Target: Antitoxin, from Cyanophyceae (the sequence may be one domain of it)

Target sequence: MNYTTEERRKLAKANFEAAFSHLEDLMDHPEKISSIPDGAIVILPTENEWVNQQNEAIGTQWSKEENRPLYRTNYQPLG

Starting binder, a minibinder of 73 residues: SRRARIRRARSAAREGLRRVRASYDAGDLEGAARAFDEFLDDFEPFVRAVTGRPFNKKNMRRRVSRGLRSSHQ

The two are predicted to dock like this:
Amino acid sequence: MNYTTEERRKLAKANFEAAFSHLEDLMDHPEKISSIPDGAIVILPTENEWVNQQNEAIGTQWSKEENRPLYRTNYQPLG
Amino acid sequence: SRRARIRRARSAAREGLRRVRASYDAGDLEGAARAFDEFLDDFEPFVRAVTGRPFNKKNMRRRVSRGLRSSHQ
């Protein structure tokens, strides 16, 4: 997929912030770590629905290319 | 004790994550990447102490690195 510079920035920012929030949640609730399959490609919801759509497409392609399970977290970023 | 060890590991990992966020907010993407590697070294013992399973740092590094690379590229 070809993204403009603006789109790449939006993706990177949203995904980094979602990852940051997810890691904080795992540290507060470490029992959730056991629910993530080993080697899974994790799709994190973000505040940006367009980013969420791109992450779904990217993650689905990665899962197929690497033959790894796809895991969709129900975690919600901090409001 | 195990509980005390977990608390110390969590505290070290949380401090590492704060450093990653600070570097990212400052626009220092290379510094953020280095800080993230350090964070994973603290996060892995925490995960192992809690779950008894090894933590796959390569997966977490790849996910965050892709985000940073997209911003960088």

Every structure and every binding outcome described here is computed; none has been measured in a laboratory.

## Trial 1: R14I, V47M and T51D

Q: The working design is, for now, the starting binder. This trial makes three mutations at once. R14, on the binder's first helix, forms salt bridges with the target's E24 and D28 and also lies against M27. V47 and T51, both on the second helix, rest on the target's I33. Do R14I, V47M and T51D together improve binding, or are they a liability?

A: They are a liability, by prediction, and the working design stays as it was. The model gives no trustworthy pose for the variant, so its new contacts can't be read. One likely contributor is charge: isoleucine has none, so it can't pair with E24 and D28 as arginine does. With three mutations made together, though, the loss can't be assigned to any one of them.

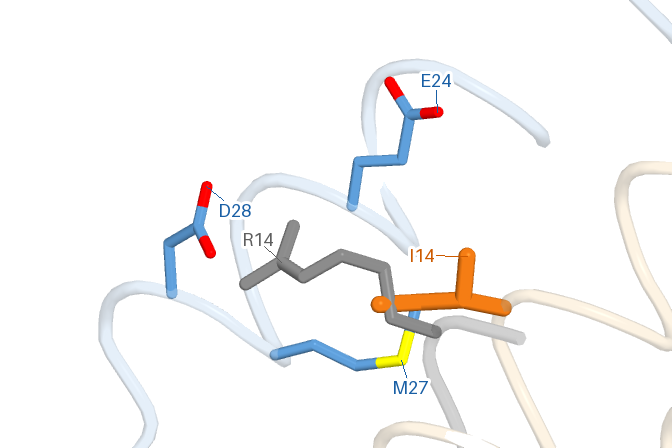
Close-up of R14I, with the old side chain in gray, the new one in orange and the target's E24, M27 and D28 in blue. These views use one predicted model apiece and draw its polar contacts as dashes; only those that persist from model to model count as bonds in the text.

## Trial 2: R69D

Q: R69 sits on the binder's third helix and has no lasting contact with the target. The mutation swaps a positive charge for a negative one. Would you be so kind as to tell me whether the R69D variant binds the target more tightly or more loosely than the working design does?

A: Neither; it is predicted to bind about as well, and the working design doesn't change. D69 makes no lasting contact either. The one difference is elsewhere, where the binder's A32 now rests on the target's F16. The likely reason for the level result is that this side chain takes no direct part in the interface, so even a reversed charge matters little.

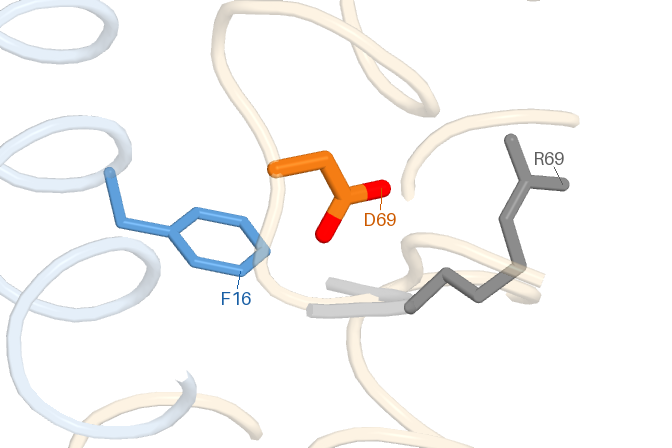
Close-up of R69D, with the old binder laid onto the new pose and the target's F16 in blue.

## Trial 3: G67W

Q: G67, also on the third helix, has no side chain to offer and only just comes near the target's A12. Tryptophan is the largest side chain available. Does the G67W variant lose affinity for the target?

A: No, predicted affinity is preserved, neither better nor worse, so the mutation isn't carried forward. W67 does reach the target, lying against A12, N15 and F16. The contacts alone don't explain why this brings no gain. Perhaps the cost of placing so large a side chain cancels what the new contact offers.

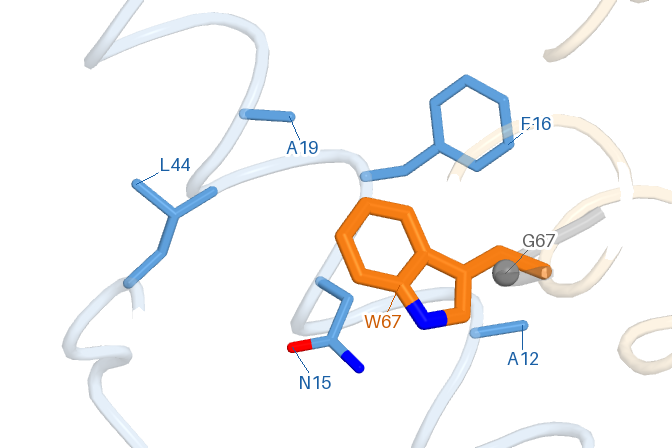
Close-up of G67W, with the target's A12, N15, F16, A19 and L44 in blue.

## Trial 4: L17F

Q: L17 is on the first helix, in the middle of a greasy patch. It packs against the target's F20, L23 and M27, and touches E24 as well. Phenylalanine is also greasy, but larger and aromatic. Does L17F improve binding, or is it a liability?

A: It's a predicted liability, and leucine stays in the working design. F17 still packs against F20, L23 and M27, but the contact with E24 is gone. Since the greasy character is kept, the likelier problem is size and shape: the ring may fit this spot less well than leucine does.

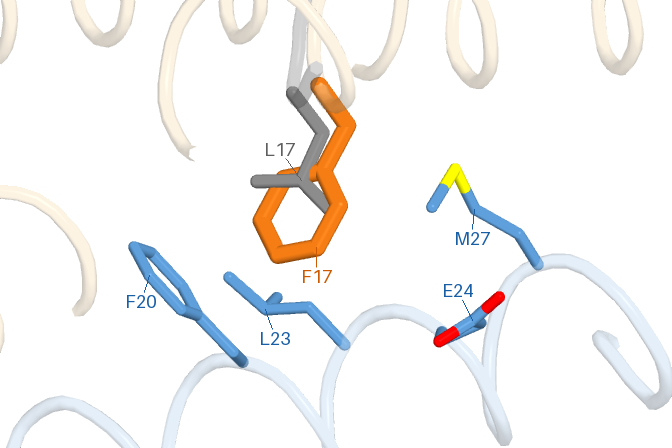
Close-up of L17F, with the target's F20, L23, E24 and M27 in blue.

## Trial 5: A13S, V47Q and G67N

Q: Here three mutations add polar side chains. A13, on the first helix, lies at the edge of contact with the target's M27. V47, on the second, packs against I33. G67, on the third, only just comes near A12. Would you be so kind as to tell me whether this variant binds the target more tightly or more loosely than the working design does?

A: More loosely, unfortunately, according to the prediction, so none of the three is kept. S13 remains at the edge of M27, Q47 still lies on I33, and N67 comes near A12, N15 and F16 without settling on them. Elsewhere, the binder's R21 gains a salt bridge with E24. A plausible cost is the polar glutamine set against the greasy I33, but the trial doesn't separate the three mutations.

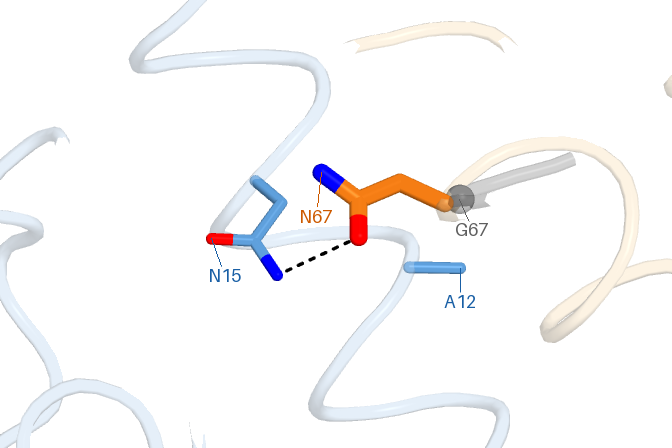
Close-up of G67N, with the target's A12 and N15 in blue.

## Trial 6: L17I

Q: This trial returns to L17, which packs against the target's F20, L23, E24 and M27. Isoleucine has the same number of atoms as leucine but branches closer to the backbone. Does the L17I variant lose affinity for the target?

A: Yes, affinity is predicted to be lost, and leucine stays. The binder shifts in its pose, and I17 packs against M27 alone. F43, on the second helix, picks up a contact with L26. Size and greasiness are matched here, so the side chain's shape is the likely culprit: isoleucine seems unable to cover the patch that leucine covers.

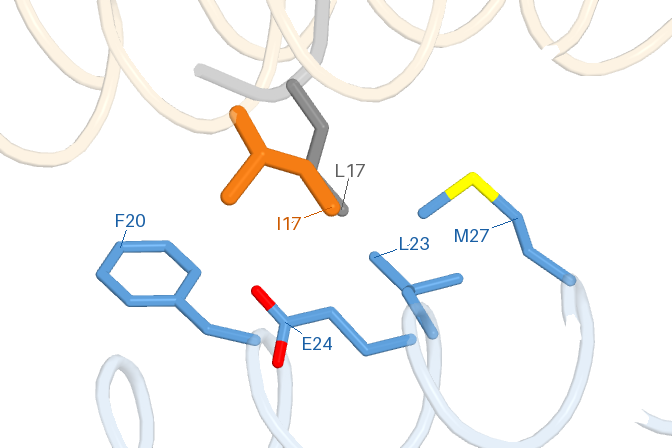
Close-up of L17I, with the target's F20, L23, E24 and M27 in blue.

## Trial 7: A13Y

Q: A13 is a small residue on the first helix, at the edge of contact with the target's M27. Tyrosine brings a large aromatic ring with a hydroxyl group. Does A13Y improve binding, or is it a liability?

A: It's a severe liability, by prediction, and the working design keeps its alanine. The model settles on no dependable pose, so there are no new contacts to interpret. The likely reason is bulk: a side chain this large may not fit where alanine sits close to the target.

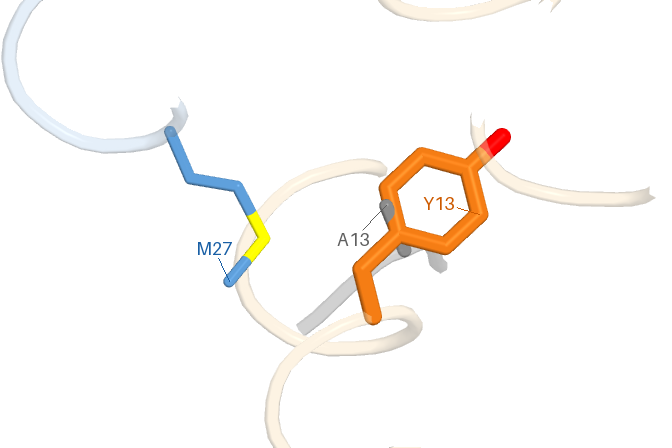
Close-up of A13Y, with the target's M27 in blue.

## Trial 8: Y24K

Q: Y24, on the first helix, lays its aromatic ring against the target's F16 and K13. Lysine is long and flexible, and carries a positive charge. Would you be so kind as to tell me whether the Y24K variant binds the target more tightly or more loosely than the working design does?

A: More loosely, the prediction says, and tyrosine stays. No reliable pose emerges, so the fate of the new lysine is unknown. A likely reason is the loss of the aromatic ring that faces F16. Lysine would also bring a positive charge to the neighborhood of the target's own K13.

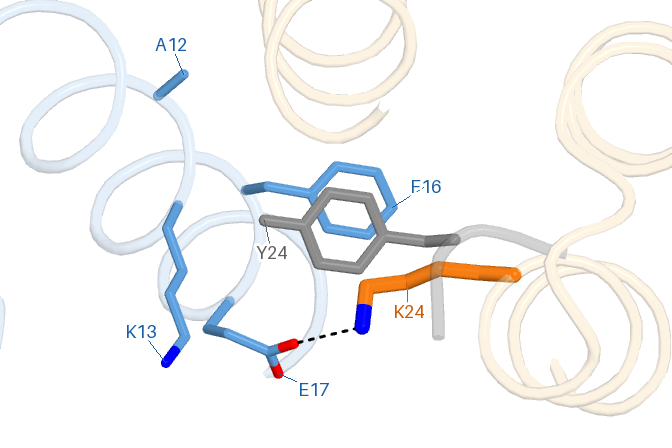
Close-up of Y24K, with the target's A12, K13, F16 and E17 in blue.

## Trial 9: A13M

Q: A13 comes up again, still at the edge of the target's M27. Methionine is greasy and flexible, and thinner than tyrosine. Does the A13M variant lose affinity for the target?

A: Yes, it is predicted to lose affinity, and alanine remains in the working design. M13 does make fuller contact, packing against M27, yet the outcome is worse. The contacts don't account for that. One possibility is that the added bulk costs more than the new contact returns.

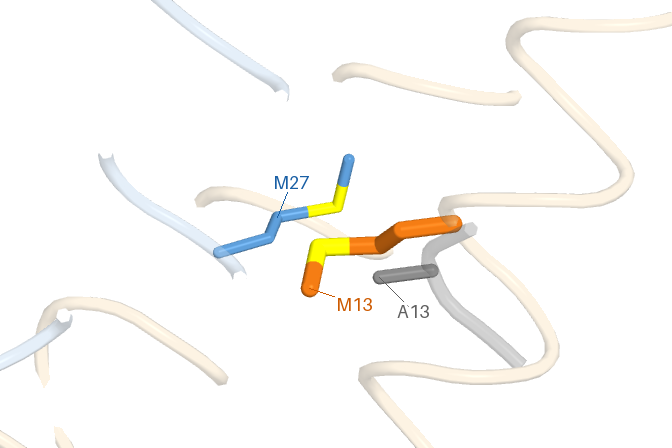
Close-up of A13M, with the target's M27 in blue.

## Trial 10: A13L, V20P and R53Q

Q: Three mutations are made together. A13 lies at the edge of the target's M27. V20, also on the first helix, packs against F16. R53, in a loop, forms a salt bridge with D38. Do A13L, V20P and R53Q improve binding, or are they a liability?

A: Neither; the set is predicted to be neutral, and the working design is unchanged. The pose shifts. L13 packs against M27, P20 moves to F20, and Q53 has no lasting contact. Y24 gains packing and a hydrogen bond with E17, and A32 reaches F16, while L17 loses L23 and M27. Gains and losses may simply offset each other, so the level result doesn't show that each mutation is harmless alone.

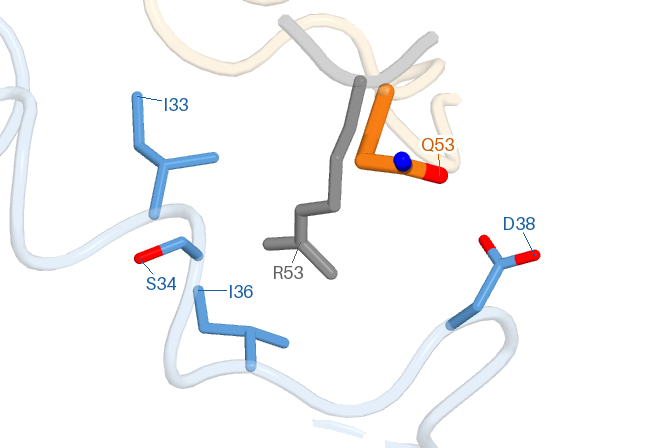
Close-up of R53Q, with the target's I33, S34, I36 and D38 in blue.

## Trial 11: L17V

Q: L17 still packs against the target's F20, L23, E24 and M27. Valine is greasy too, but shorter. Would you be so kind as to tell me whether the L17V variant binds the target more tightly or more loosely than the working design does?

A: More loosely, as predicted, and leucine is kept once more. The model finds no pose worth trusting, so the new contacts can't be described. The likely reason is reach: valine is smaller than leucine and probably can't fill the same space against the target.

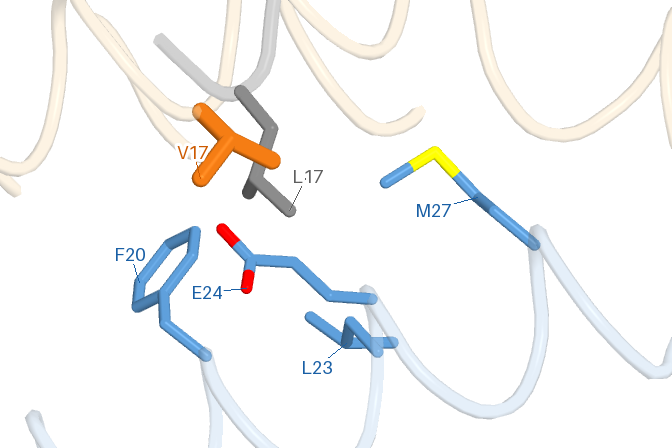
Close-up of L17V, with the target's F20, L23, E24 and M27 in blue.

## Trial 12: V20Y, F46Y and G67A

Q: V20, on the first helix, packs against the target's F16. F46, on the second, packs against M27 and P30. G67, on the third, only just comes near A12. Does the variant with V20Y, F46Y and G67A lose affinity for the target?

A: No, affinity is predicted to be preserved, though not raised, so the set isn't adopted. Y20 spreads over F16, F20 and L23. Y46 keeps M27 and P30 and adds a hydrogen bond to the backbone of M27, while A67 comes near N15. The pose also shifts: A13 gains M27, and F43 gains L26 and I33, but R10 loses its hydrogen bond and packing at M27, and L17 loses M27 too. These losses may cancel the gains.

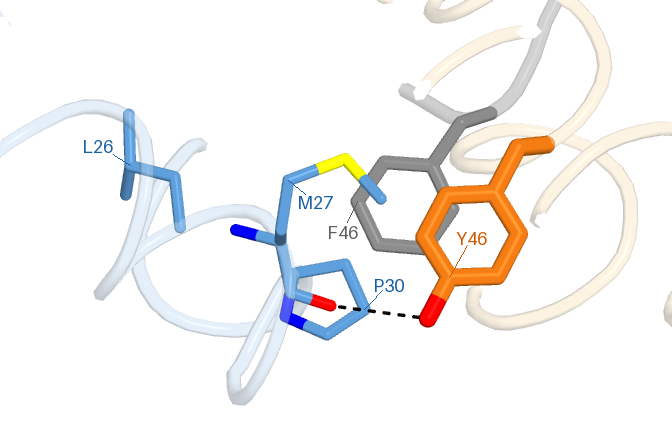
Close-up of F46Y, with the target's L26, M27 and P30 in blue.

## Trial 13: R21I

Q: R21, on the first helix, lies along the target's F20. Isoleucine keeps a greasy surface but gives up the positive charge. Does R21I improve binding, or is it a liability?

A: Neither; it's neutral by prediction, and arginine stays in the working design. I21 packs against F20 just as R21 does. The likely reason is that contact with F20 survives the change, which suggests that arginine's charge isn't essential at this position.

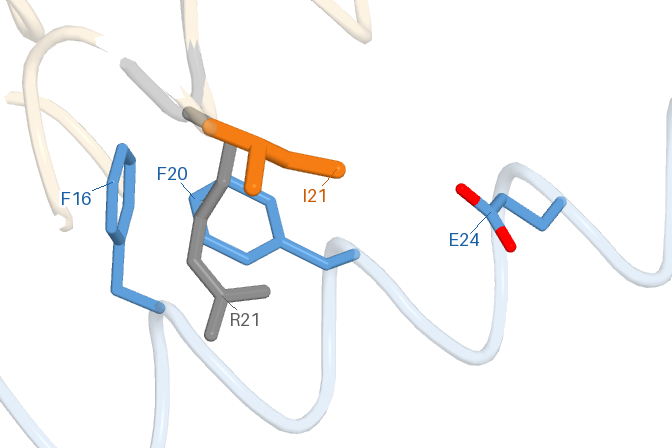
Close-up of R21I, with the target's F16, F20 and E24 in blue.

## Trial 14: R21K

Q: R21 again lies along the target's F20. Lysine keeps the positive charge, but with a slimmer, simpler end group. Would you be so kind as to tell me whether the R21K variant binds the target more tightly or more loosely than the working design does?

A: Far more tightly, the prediction says. R21K is carried forward, and the working design now has K21. The new lysine packs against F20 as arginine did, so its own contact doesn't explain so large a gain. The visible changes are elsewhere: Y24 forms a hydrogen bond with E17, F46 reaches I33, and R53 bonds to the backbone of I36. These may be part of the reason, but how lysine brings them about isn't clear.

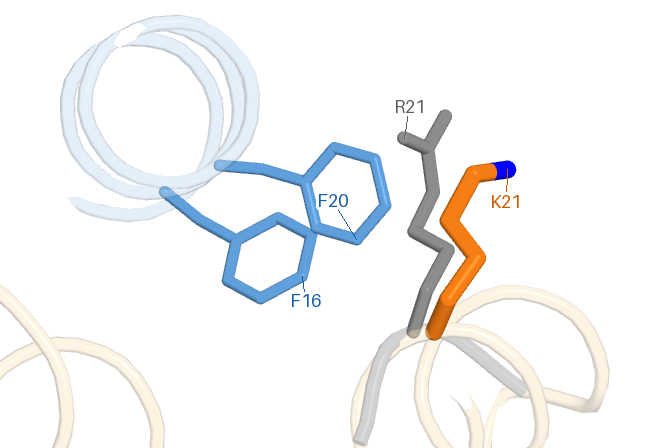
Close-up of R21K, with the target's F16 and F20 in blue.

## Trial 15: N56D, N59Q and H72N

Q: Three mutations are added to the design with K21. N56, in a loop, packs against the target's G39 and forms a hydrogen bond to its backbone. N59, on the third helix, packs against I41. H72, near the end of that helix, has no lasting contact. Does this variant lose affinity for the target?

A: No, it is predicted to gain affinity. All three mutations are carried forward alongside R21K. D56 forms a salt bridge with R68. Q59 packs against I41 and W62, with hydrogen bonds to the backbone of A40 and V42. N72 still touches nothing lastingly. F43 also gains M27 and F46 gains P30, while R53 loses its salt bridge with D38 and R63 its packing on W62. Opposite charges at D56 and R68, and glutamine's longer reach, probably help, but the trial doesn't separate them.

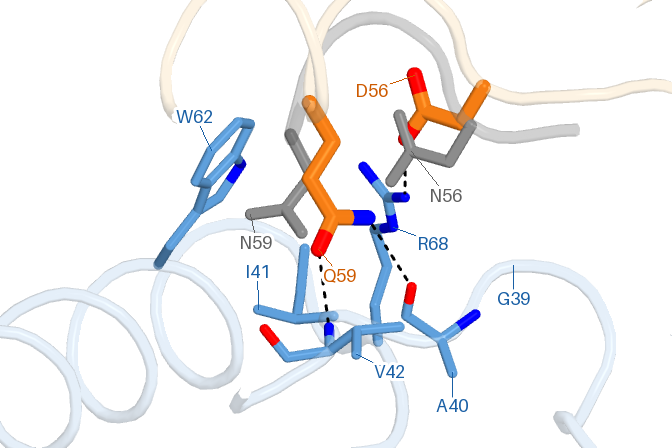
Close-up of N59Q and N56D, with the target's G39, A40, I41, V42, W62 and R68 in blue.

## Trial 16: A22E, Y24F and S65T

Q: In the working design, Y24 packs against the target's F16 and forms a hydrogen bond with E17. A22, on the first helix, and S65, on the third, have no lasting contact. Do A22E, Y24F and S65T improve binding, or are they a liability?

A: Together they are a severe predicted liability, and none is kept. F24 packs against K13, F16, E17 and F20, but without a hydroxyl it can't bond with E17. E22 and T65 still touch nothing lastingly. L17 gains E24, V20 gains F20 and A32 gains F16, yet Q59 loses both backbone hydrogen bonds and L68 loses F16. The missing hydroxyl is a plausible part of the cost, though the trial doesn't isolate it.

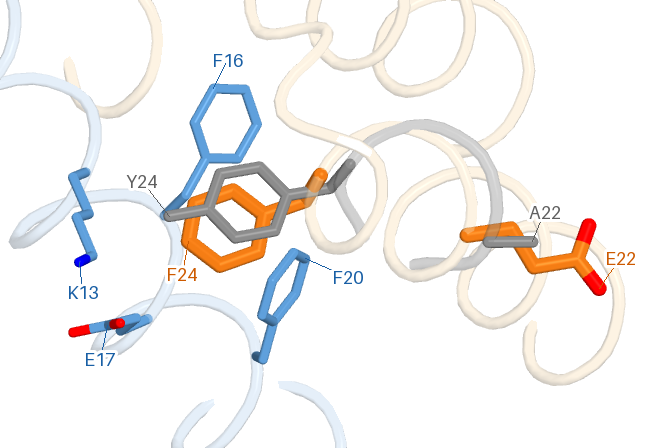
Close-up of Y24F and A22E, with the target's K13, F16, E17 and F20 in blue.

## Trial 17: Y24Q, F43Y and K58R

Q: Y24 packs against the target's F16 and bonds with E17. F43, on the second helix, packs against L23 and M27. K58, on the third, has no lasting contact. Would you be so kind as to tell me whether the variant with Y24Q, F43Y and K58R binds the target more tightly or more loosely than the working design does?

A: Far more loosely, by prediction, so the working design stands. Q24 keeps F16 but loses the bond with E17. Y43 holds L23 and M27 and adds a hydrogen bond to the backbone of L23. R58 pairs with E66 but sits near the like charge of R68. V20 gains F20, F46 gains L26 and V64 gains F16, while R14 loses M27, L17 loses L23 and F46 loses P30. Losing tyrosine's ring is one likely cost, but the three mutations can't be told apart.

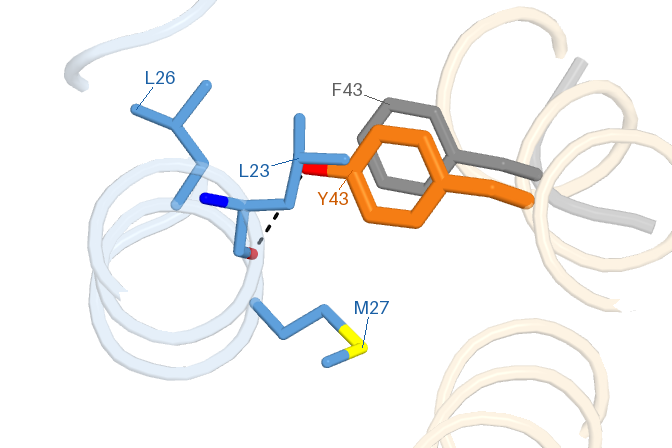
Close-up of F43Y, with the target's L23, L26 and M27 in blue.

## Trial 18: F46T, L68Q and S70K

Q: F46, on the second helix, packs against the target's M27, P30 and I33. L68, on the third, packs against F16. S70, farther along that helix, uses its backbone to form a hydrogen bond with R8. Does the variant with F46T, L68Q and S70K lose affinity for the target?

A: Yes, a large loss of affinity is predicted, and nothing is carried forward. No convincing pose comes out of the model, so the new contacts are unknown. The likely reason is that two greasy side chains facing greasy parts of the target give way to polar ones. Which of the three mutations matters most remains open.

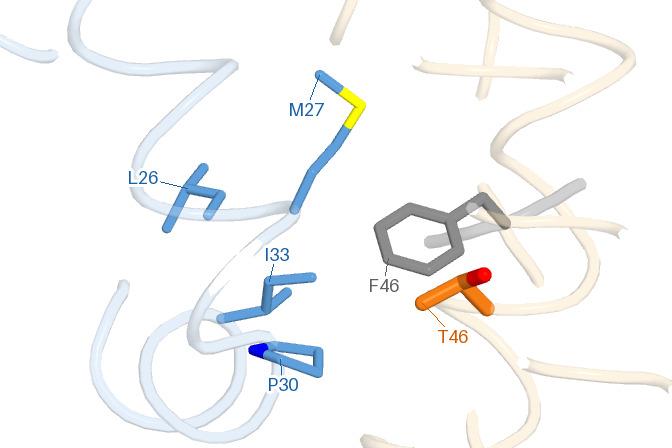
Close-up of F46T, with the target's L26, M27, P30 and I33 in blue.

## Trial 19: R63N

Q: R63, on the third helix, forms a hydrogen bond to the backbone of the target's V42. Asparagine is shorter and uncharged, but can also form hydrogen bonds. Does R63N improve binding, or is it a liability?

A: It's a liability, the prediction says, and arginine stays. N63 still bonds to the backbone of V42, so the direct contact survives. L17 gains E24, V20 gains F20, and K21 gains a salt bridge with E24. Against that, R53 loses its bond to the backbone of I33, and Q59 loses its bonds to the backbone of A40 and V42. Those indirect losses are the likeliest reason.

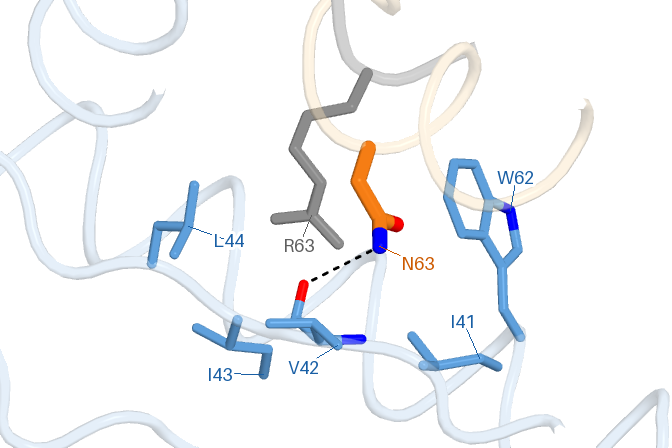
Close-up of R63N, with the target's I41, V42, I43, L44 and W62 in blue.

## The design that remains

The best design is the one reached in trial 15. It differs from the starting binder by R21K, N56D, N59Q and H72N, and is predicted to bind far more tightly than the start.

Final binder: SRRARIRRARSAAREGLRRVKASYDAGDLEGAARAFDEFLDDFEPFVRAVTGRPFDKKQMRRRVSRGLRSSNQ

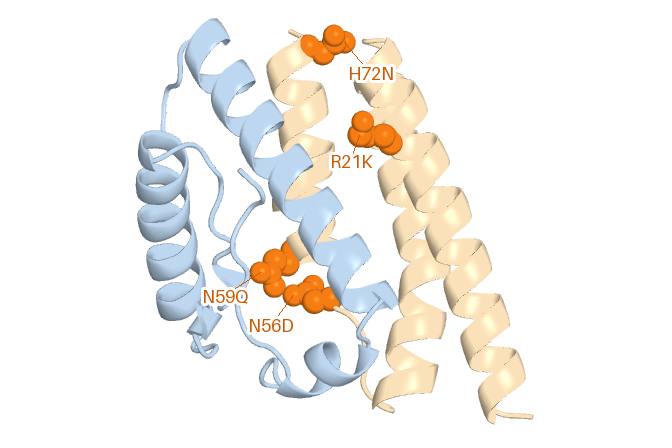
The whole final complex, with the target in pale blue, the binder in pale orange and the side chains that differ from the start as orange spheres.

## What this target wants from a binder

The predictions favor a greasy core facing the target's F16, F20, L23, M27, P30 and I33. At position 17 they favor leucine specifically: phenylalanine, isoleucine and valine each do worse alone. On the second helix, F39, F43, F46, V47 and V50 supply the rest of that surface. Polar replacements there appear only in losing sets, apart from F46Y, which sits in a level one, so the cost of each is uncertain.

Position 24 favors tyrosine, whose ring meets F16 and whose hydrogen bond reaches E17. Lysine does worse alone; phenylalanine and glutamine do far worse, but only in company. Position 13 seems to want a small residue, since methionine and tyrosine both lose alone, although leucine appears in a level set. Position 21 favors lysine by a wide margin, for reasons the contacts don't fully show, while arginine and isoleucine come out level with each other.

Near the target's acidic E24 and D28, a positive residue such as R14 makes sense, though its replacement is tried only within a losing set. Around the target's strands and R68, the predictions favor D56 and Q59 as a pair, with R63 kept nearby. Positions 67 and 69 look tolerant in the single mutations tried.

What to avoid is bulk beside M27 at position 13, a changed shape at position 17, and the belief that more contact always means tighter binding. A13M and G67W both add contact, and neither is predicted to help.